Antibody substitutions against a bacterial CHY-type domain-containing protein

The antibody Fv covers a surface of this bacterial CHY-type domain-containing protein made mostly of loops near the N-terminus, with a short stretch of helix alongside.

Target: MIYGINTDKCGRCVHYHTKNDIAALECRRCQQFFACYQCHDQLRDHKFVPMPVKNTRPIQCGNCGYRLTVDQYQTYQCPQCGHEFNYKCSKHKNIYFEN

Starting antibody: VH: EVQLVQSGAEVKKPGSSVKVSCKASGGTVVNYLISWVRQAPGQGLEWMGAIIWLSDFTNYAQKFQGRVTITADESTSTAYMELSSLRSEDTAVYYCARIDLNTQLIDYWGQGTLVTVSS VL: NFMLTQPHSVSESPGKTVTISCTRSSGNIGVNYVQWYQQRPGSAPTTVIYEDSKRSSGVPDRFSGSIDSSSNSASLTISGLKTEDEADYYCQSFDNIAQSVVFGGGTKLTVL

The predicted pose of the binder on its target:
């Protein structure tokens, strides 16, 4: 399940809803996937807690449900269904991931 | 059981404003959207806007932008819709509705409030 | 913004089946969930179908919803029609670009 505000079936939300805004991100504290950190912060009583990079799959493709590693996500394309992700979201990497 | 109870019918003059209330009872409005939908006589349903209860985030239909204000008071479990600069075509039944955050299903409707705009 | 187009009215005899269409003008109908509401005169709408095809609590299984991607439409099907089914029916979806709820124009069902 992808949590968010005004989401479509692929996890595009009120904050990010271009064609390629289909990457859902896991909050480490919630252990749930959110359409974006702003959706998380509006729906939960805490700020988004970044996932560790190593040995995790903290990204979910909203098109096919595949769980990606951070290394796989860096291509901005789902390795299972081929759908692109929005590469401009790289500016938020420190919100979503930690070393 | 959740119920949405709206304020009573109103008769307004053109150019004035109306504020309709929607009180939730039998449950909580926390973590839900409260939406406002209107229906002119003999016409279909028209979405006006919504508020996210927890964060006070509002979203308005473009048609009503600048004329509609949606607010909420958590302490009384009451949402409000105010429509300004009323015209005769604003004559309608106004519904509040509770919307699921994840599916946009409207799971509960208020009973409706008739607002009549006439000179 | 897209529109949802429904036939203005449909009619059929008790015991028969009707289908009410809901056609999306642009973009893909399958991107967001489609809901269906029933409204009787003087009353607020009530949910009959949600999430494309799920029946609301208390709704008989003769009501069904479906999505047809080839025609870019949703359908509400009512089999075994009863006179109590006479009402207005609205489809509803969501426009992610406009960030707005979209209703169809409504269909008056007459059971003759």
């Amino acid at each position: 399940m992808i949590y968010g505000i005004n989401t479509d079936k692929c996890g595009r939300c009120v904050h990010y809803h271009t064609k390629n805004d289909i990457a859902a991100l896991e909050c480490r504290r919630c252990q749930q996937f959110f359409a974006c950190y702003q959706c998380h912060d509006q729906l939960r009583d805490h700020k988004f807690v970044p996932m560790p990079v190593k040995n995790t799959r903290p990204i979910q493709c909203g098109n096919c449900g595949y769980r990606l590693t951070v290394d796989q996500y860096q291509t901005y394309q789902c390795p299972q269904c081929g759908h692109e992700f929005n590469y401009k979201c790289s500016k938020h990497k420190n919100i979503y991931f930690e070393n | 059981e959740v119920q949405l109870v709206q304020s009573g019918a109103e008769v307004k003059k053109p150019g004035s404003s109306v504020k309709v209330s929607c009180k939730a009872s039998g449950g909580t409005v926390v973590n839900y959207l409260i939406s406002w939908v209107r229906q002119a006589p003999g016409q279909g349903l028209e979405w006006m806007g919504a508020i996210i209860w927890l964060s006070d985030f509002t979203n308005y239909a473009q048609k009503f932008q600048g004329r509609v204000t949606i607010t909420a008071d958590e302490s009384t479990s009451t949402a409000y819709m105010e429509l300004s600069s009323l015209r005769s075509e604003d004559t309608a039944v106004y519904y509040c509705a509770r919307i699921d955050l994840n599916t946009q299903l409207i799971d509960y409707w208020g009973q409706g409030t008739l607002v009549t705009v006439s000179s | 913004n897209f529109m949802l187009t429904q036939p203005h009215s449909v009619s059929e005899s008790p015991g028969k089946t009707v289908t009410i269409s809901c056609t999306r003008s642009s973009g893909n109908i399958g991107v967001n969930y489609v809901q269906w509401y029933q409204q009787r005169p003087g009353s607020a709408p009530t949910t009959v179908i949600y999430e494309d095809s799920k029946r609301s609590s208390g709704v008989p299984d003769r009501f069904s919803g479906s999505i047809d991607s080839s025609s870019n439409s949703a359908s509400l099907t009512i089999s075994g029609l009863k006179t109590e089914d006479e009402a207005d029916y609205y489809c509803q979806s969501f426009d992610n670009i406009a960030q707005s709820v979209v209703f169809g124009g409504g269909t008056k069902l007459t059971v003759l």

All structures and binding effects here are computed estimates, untested by experiment. Antibody residues are marked heavy or light and numbered sequentially along each chain; unmarked residues are the target's. Each mutant is made from, and compared with, the running best, initially the starting antibody.

Does heavy L101T strengthen, weaken or preserve binding?

Result: Strengthens it greatly, by this estimate, and the substitution is kept. In CDR-H3, leucine rests against L43. Threonine instead hydrogen-bonds to the G4 backbone and pairs its own backbone with those of N6 and T7, while heavy N102 also gains a bond to G4. A small polar residue probably lets the two loops lie closer.

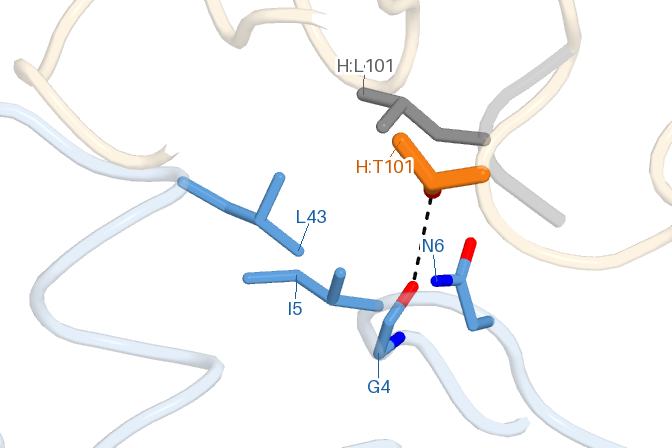
Heavy L101T near G4, I5, N6 and L43, with the old side chain gray, the new orange and target residues blue. In every panel, a dashed line is a polar contact in that particular model; the discussion ignores those that don't recur across predictions.

Does heavy T101H + light D52E favour binding or disfavour it?

Result: Strongly disfavours it, as modelled. The substitutions replace the hydrogen-bonding threonine and lengthen the CDR-L2 aspartate that forms a salt bridge with K9. The mutant cannot be placed reliably on the target, so its contacts are unknown.

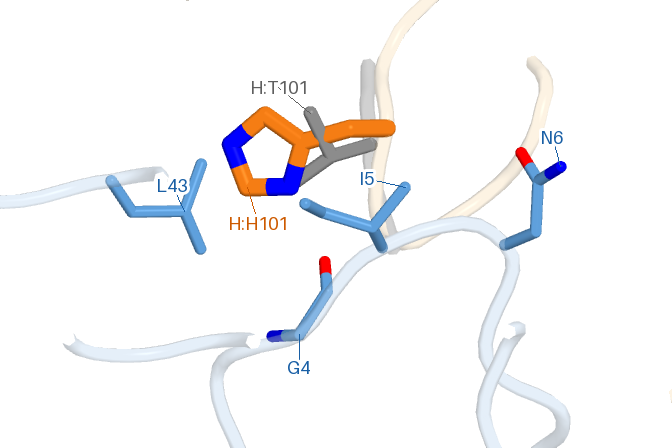
Heavy T101H with G4, I5, N6 and L43.

How would you describe the impact of light G30Y + light D52S?

Result: Very negative, the prediction suggests. The CDR-L1 glycine bonds to K9 through its backbone, and the aspartate pairs with that lysine's charge. No dependable binding arrangement emerges, though added bulk and lost charge could both hurt.

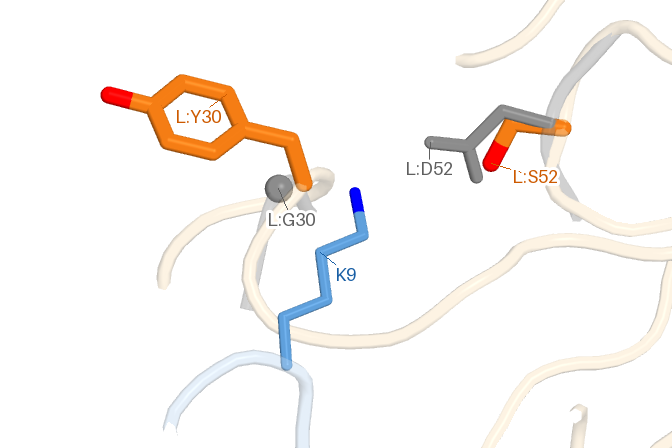
Light G30Y + light D52S near K9, overlaid on the earlier design's pose.

Should heavy V30R + heavy N31R be avoided?

Result: Yes, predicted binding drops. In CDR-H1, heavy position 30 loses its faint touch on R44. Heavy N31, which lay against Y3 and hydrogen-bonded to R44, becomes a positive charge beside that arginine. Repulsion may contribute, and CDR-H3 also loses bonds to G4 and T7.

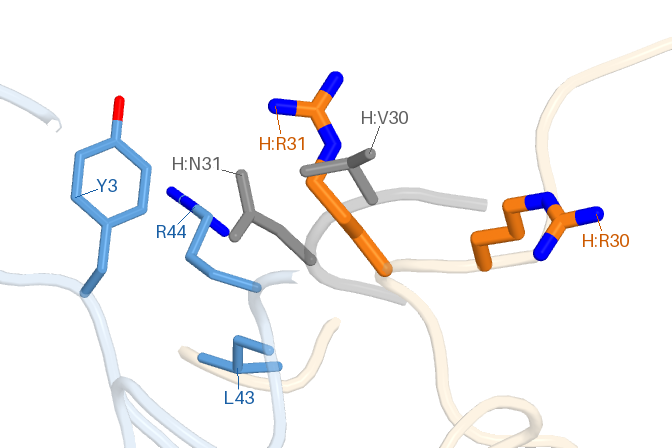
Heavy V30R + heavy N31R with Y3, L43 and R44.

Should you worry that heavy I99M + heavy Q104N might wreck binding?

Result: No, it is predicted to enhance it, and both CDR-H3 substitutions carry forward. Methionine grazes N6, where isoleucine had no lasting contact. Asparagine keeps glutamine's bond to the T7 backbone and adds one to N6, which also gains heavy N59 as a partner while losing light Q99. The shorter amide may fit better, but neither substitution is tested alone.

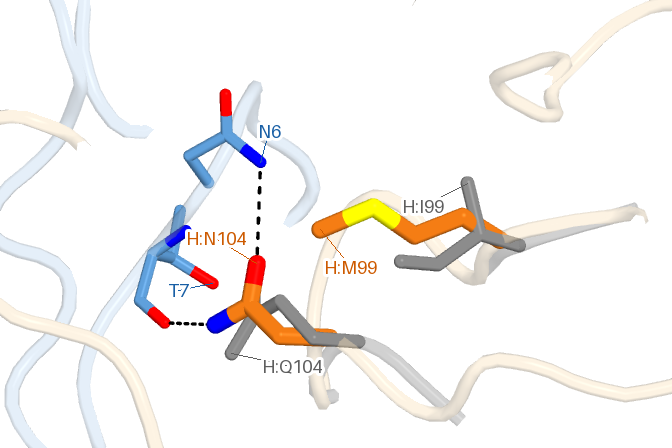
Heavy I99M + heavy Q104N with N6 and T7.

For heavy W53M + light I97E, in which direction, if any, does binding change?

Result: Upward: computed binding improves, making this the running best. Heavy position 53, in CDR-H2, has no stable target contact with either side chain, and light position 97, in CDR-L3, only brushes H17 before and after. The contacts do not explain the gain.

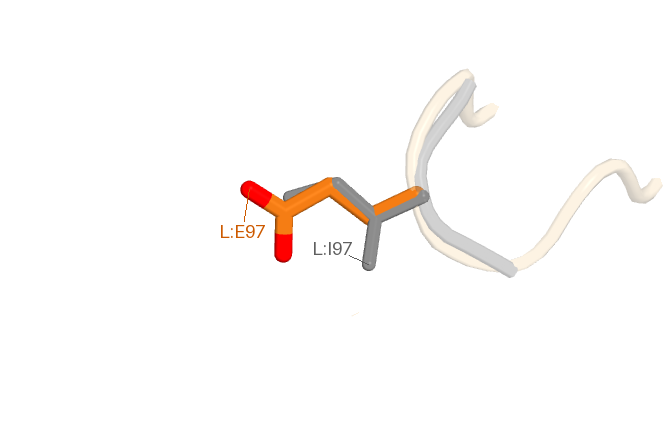
Light I97E, with no target residue close enough to draw.

What is your best estimate for light Y33W: stronger, weaker or preserved binding?

Result: Roughly preserved, by this estimate, and tyrosine stays. Both rings lie against K9 from CDR-L1, suggesting that either aromatic face can support the lysine.

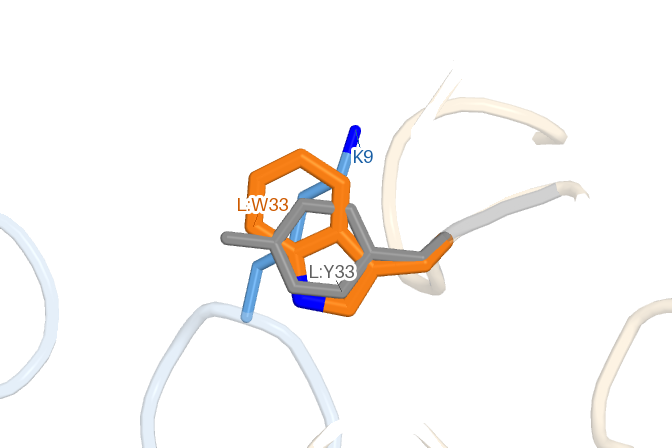
Light Y33W beside K9.

Is binding favoured or disfavoured by heavy N59D + light N96H?

Result: Disfavoured, in the prediction. Aspartate in CDR-H2 loses asparagine's hydrogen bond to N6. Histidine in CDR-L3 trades a bond to D8 for one to the N6 backbone and presses against T7, D8 and C13. Meanwhile heavy T101 and heavy N104 lose their bonds to the T7 backbone, which may outweigh the new packing.

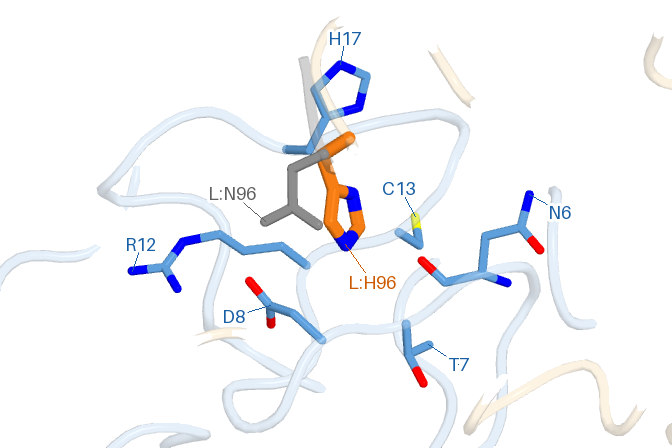
Light N96H among N6, T7, D8, R12, C13 and H17.

What impact does light N32Y have on binding?

Result: A negative one, as computed. The CDR-L1 asparagine sits against D8; tyrosine also reaches T7 and hydrogen-bonds to H17. Although contacts appear at Y3 and R44, bonds vanish from heavy N59 to N6, heavy N102 to T7 and light N96 to D8. The large ring seems to unsettle this polar network.

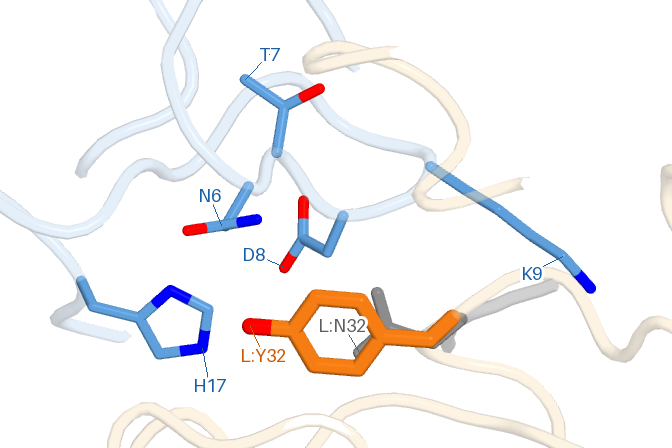
Light N32Y with N6, T7, D8, K9 and H17.

Is heavy I52F + heavy N102V one to avoid?

Result: Yes, binding is expected to fall. In CDR-H2, phenylalanine meets L43 where isoleucine met I5, and neighbouring heavy L54 and heavy S55 lose contacts along Q42 to R44. Valine retains the backbone bond to T7 but cannot reproduce asparagine's side-chain bonds to I2, G4 and T7. Either loss could matter.

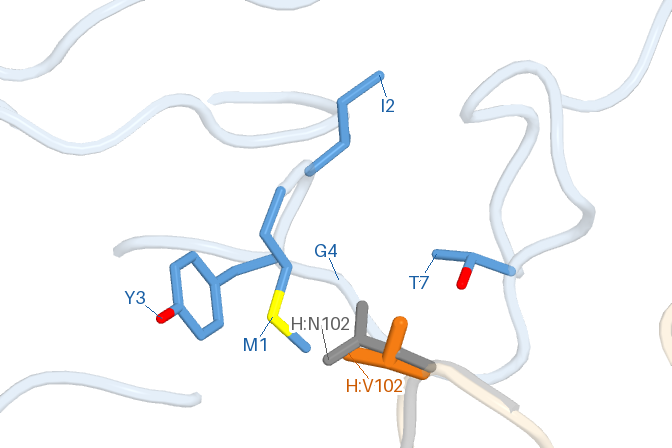
Heavy N102V with M1, I2, Y3, G4 and T7.

Is heavy N104Y + light V31T cause for concern?

Result: Yes, binding is predicted to worsen sharply. Threonine in CDR-L1 keeps valine's contacts with D8 and K9. Tyrosine lies against N6 and T7 and bonds to their backbones, but heavy N59, heavy T101 and light N96 lose bonds to N6, T7 and D8, respectively. Crowding by the ring is plausible, though not isolated.

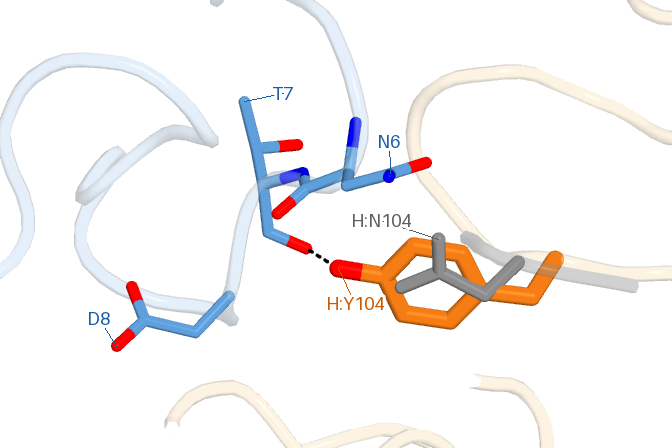
Heavy N104Y with N6, T7 and D8.

Which way, if at all, does binding move with heavy L33Q + light F94L?

Result: Downward: modelled binding deteriorates. Glutamine in CDR-H1 turns a marginal contact with N6 into a hydrogen bond, and leucine in CDR-L3 touches N6 as phenylalanine did. However, heavy N59 loses its N6 bond, and heavy T101 and heavy N104 release the T7 backbone as heavy N102 engages it. The rearranged network appears less suitable.

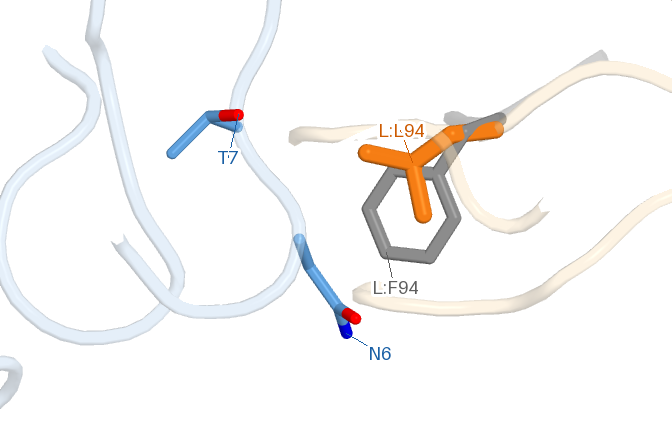
Light F94L with N6 and T7.

Would heavy L33F + heavy T101Q strengthen, weaken or preserve binding?

Result: Weaken it greatly, by this estimate. Phenylalanine adds packing against I5 and N6. Glutamine reaches L43 and keeps the backbone pairing with N6, but lacks threonine's bonds to G4 and T7. The two larger side chains may hold the loops apart.

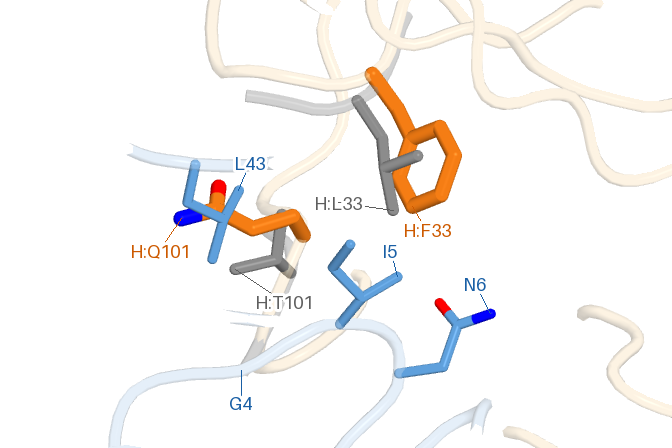
Heavy L33F + heavy T101Q with G4, I5, N6 and L43.

Does heavy T101V + heavy N104F favour or disfavour binding?

Result: Disfavours it heavily, in the model. Valine resembles threonine in shape but has no hydroxyl; it contacts L43 and loses the G4 and T7 bonds. Phenylalanine covers N6 and T7 without asparagine's hydrogen bonds. Nonpolar contact seems a poor replacement, though each substitution's share is unknown.

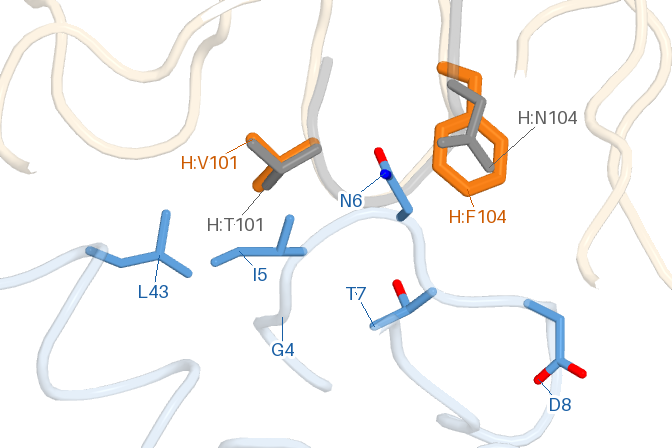
Heavy T101V + heavy N104F with G4 through D8 and L43.

How would you rate the impact of heavy N31D + heavy N104R?

Result: Strongly negative, as predicted. Aspartate turns glancing contacts into packing against Y3 and a salt bridge with R44. Arginine keeps the T7 backbone bond but no longer bonds to N6, and heavy T101 loses its pairing with T7. The new charge pair apparently cannot offset a disturbed CDR-H3.

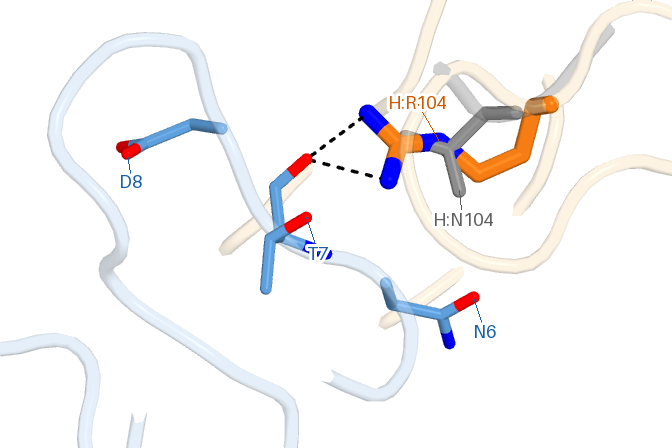
Heavy N104R with N6, T7 and D8.

Should light D52T be avoided?

Result: Yes, computed binding drops. Aspartate's salt bridge with K9 gives way to a passing touch from neutral threonine. With nothing else substituted, the missing charge is the likely cause.

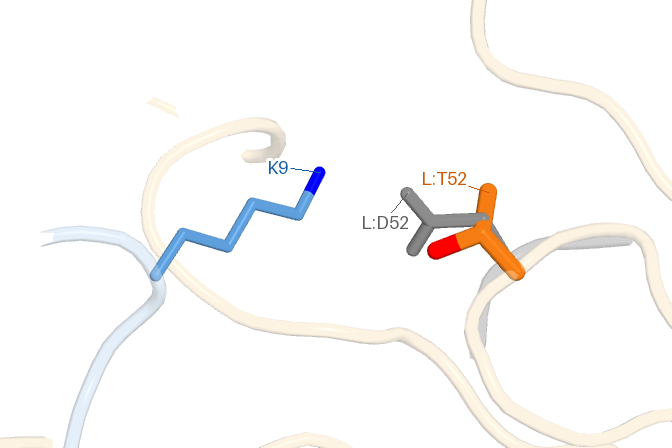
Light D52T beside K9.

Should you be worried about heavy T101W + light N32H?

Result: Yes, binding is predicted to be far worse. Histidine rests against D8 as asparagine did. Tryptophan reaches M1 and Y3 but gives up threonine's bonds to G4 and T7, and heavy N59 and heavy N104 also lose bonds. Its bulk probably spoils the close fit.

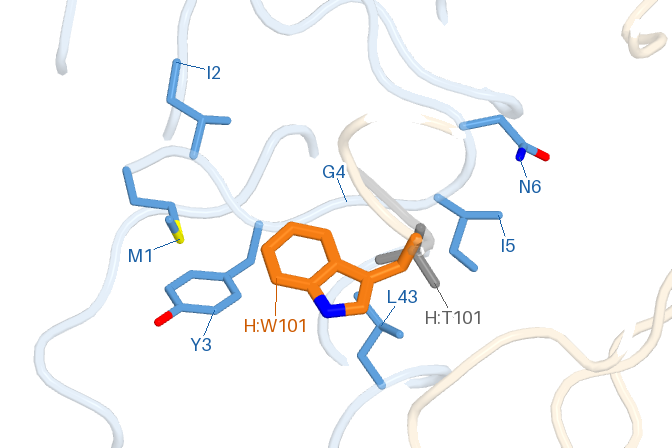
Heavy T101W with M1 through N6 and L43.

For light D52N, what is the direction of any change in binding?

Result: Steeply downward, in the prediction. Asparagine keeps aspartate's size but not its charge, and only skims K9. New contacts from heavy N31 to Y3 and R44 do not compensate. This again points to the salt bridge, although the contacts do not explain why the drop exceeds threonine's.

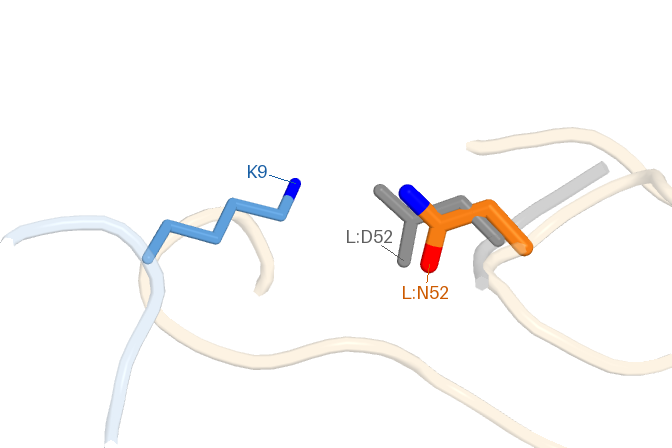
Light D52N beside K9.

The best design overall carries heavy W53M + heavy I99M + heavy L101T + heavy Q104N + light I97E. Its interface is confidently modelled, and it is predicted to bind far better than the starting antibody.

Final antibody: VH: EVQLVQSGAEVKKPGSSVKVSCKASGGTVVNYLISWVRQAPGQGLEWMGAIIMLSDFTNYAQKFQGRVTITADESTSTAYMELSSLRSEDTAVYYCARMDTNTNLIDYWGQGTLVTVSS VL: NFMLTQPHSVSESPGKTVTISCTRSSGNIGVNYVQWYQQRPGSAPTTVIYEDSKRSSGVPDRFSGSIDSSSNSASLTISGLKTEDEADYYCQSFDNEAQSVVFGGGTKLTVL

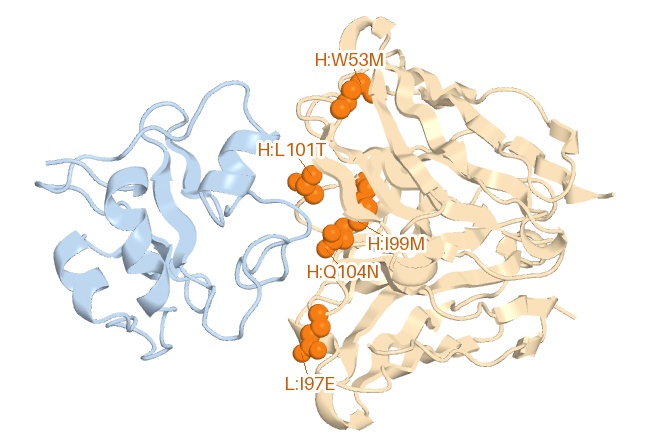
The whole final complex, target pale blue and antibody pale orange, with side chains that differ from the start as orange spheres.

The predictions favour a binder whose CDR-H3 hydrogen-bonds along the target's loop from I2 to T7 through compact polar residues: threonine at heavy 101 and, on evidence from paired substitutions only, asparagine at heavy 102 and heavy 104. They also favour aspartate at light 52 opposite K9, with either tyrosine or tryptophan at light 33. Heavy N59 and light N96 extend the polar network to N6 and D8, while hydrophobic heavy I52, heavy L54 and heavy F57 cover I5, V14 and L43.

The predictions argue against neutralising light 52, placing a positive charge beside R44, putting tyrosine at light 32, or using bulky or nonpolar residues at heavy 101 and heavy 104. On this surface, extra packing is not expected to repay lost hydrogen bonds to N6, T7 and D8.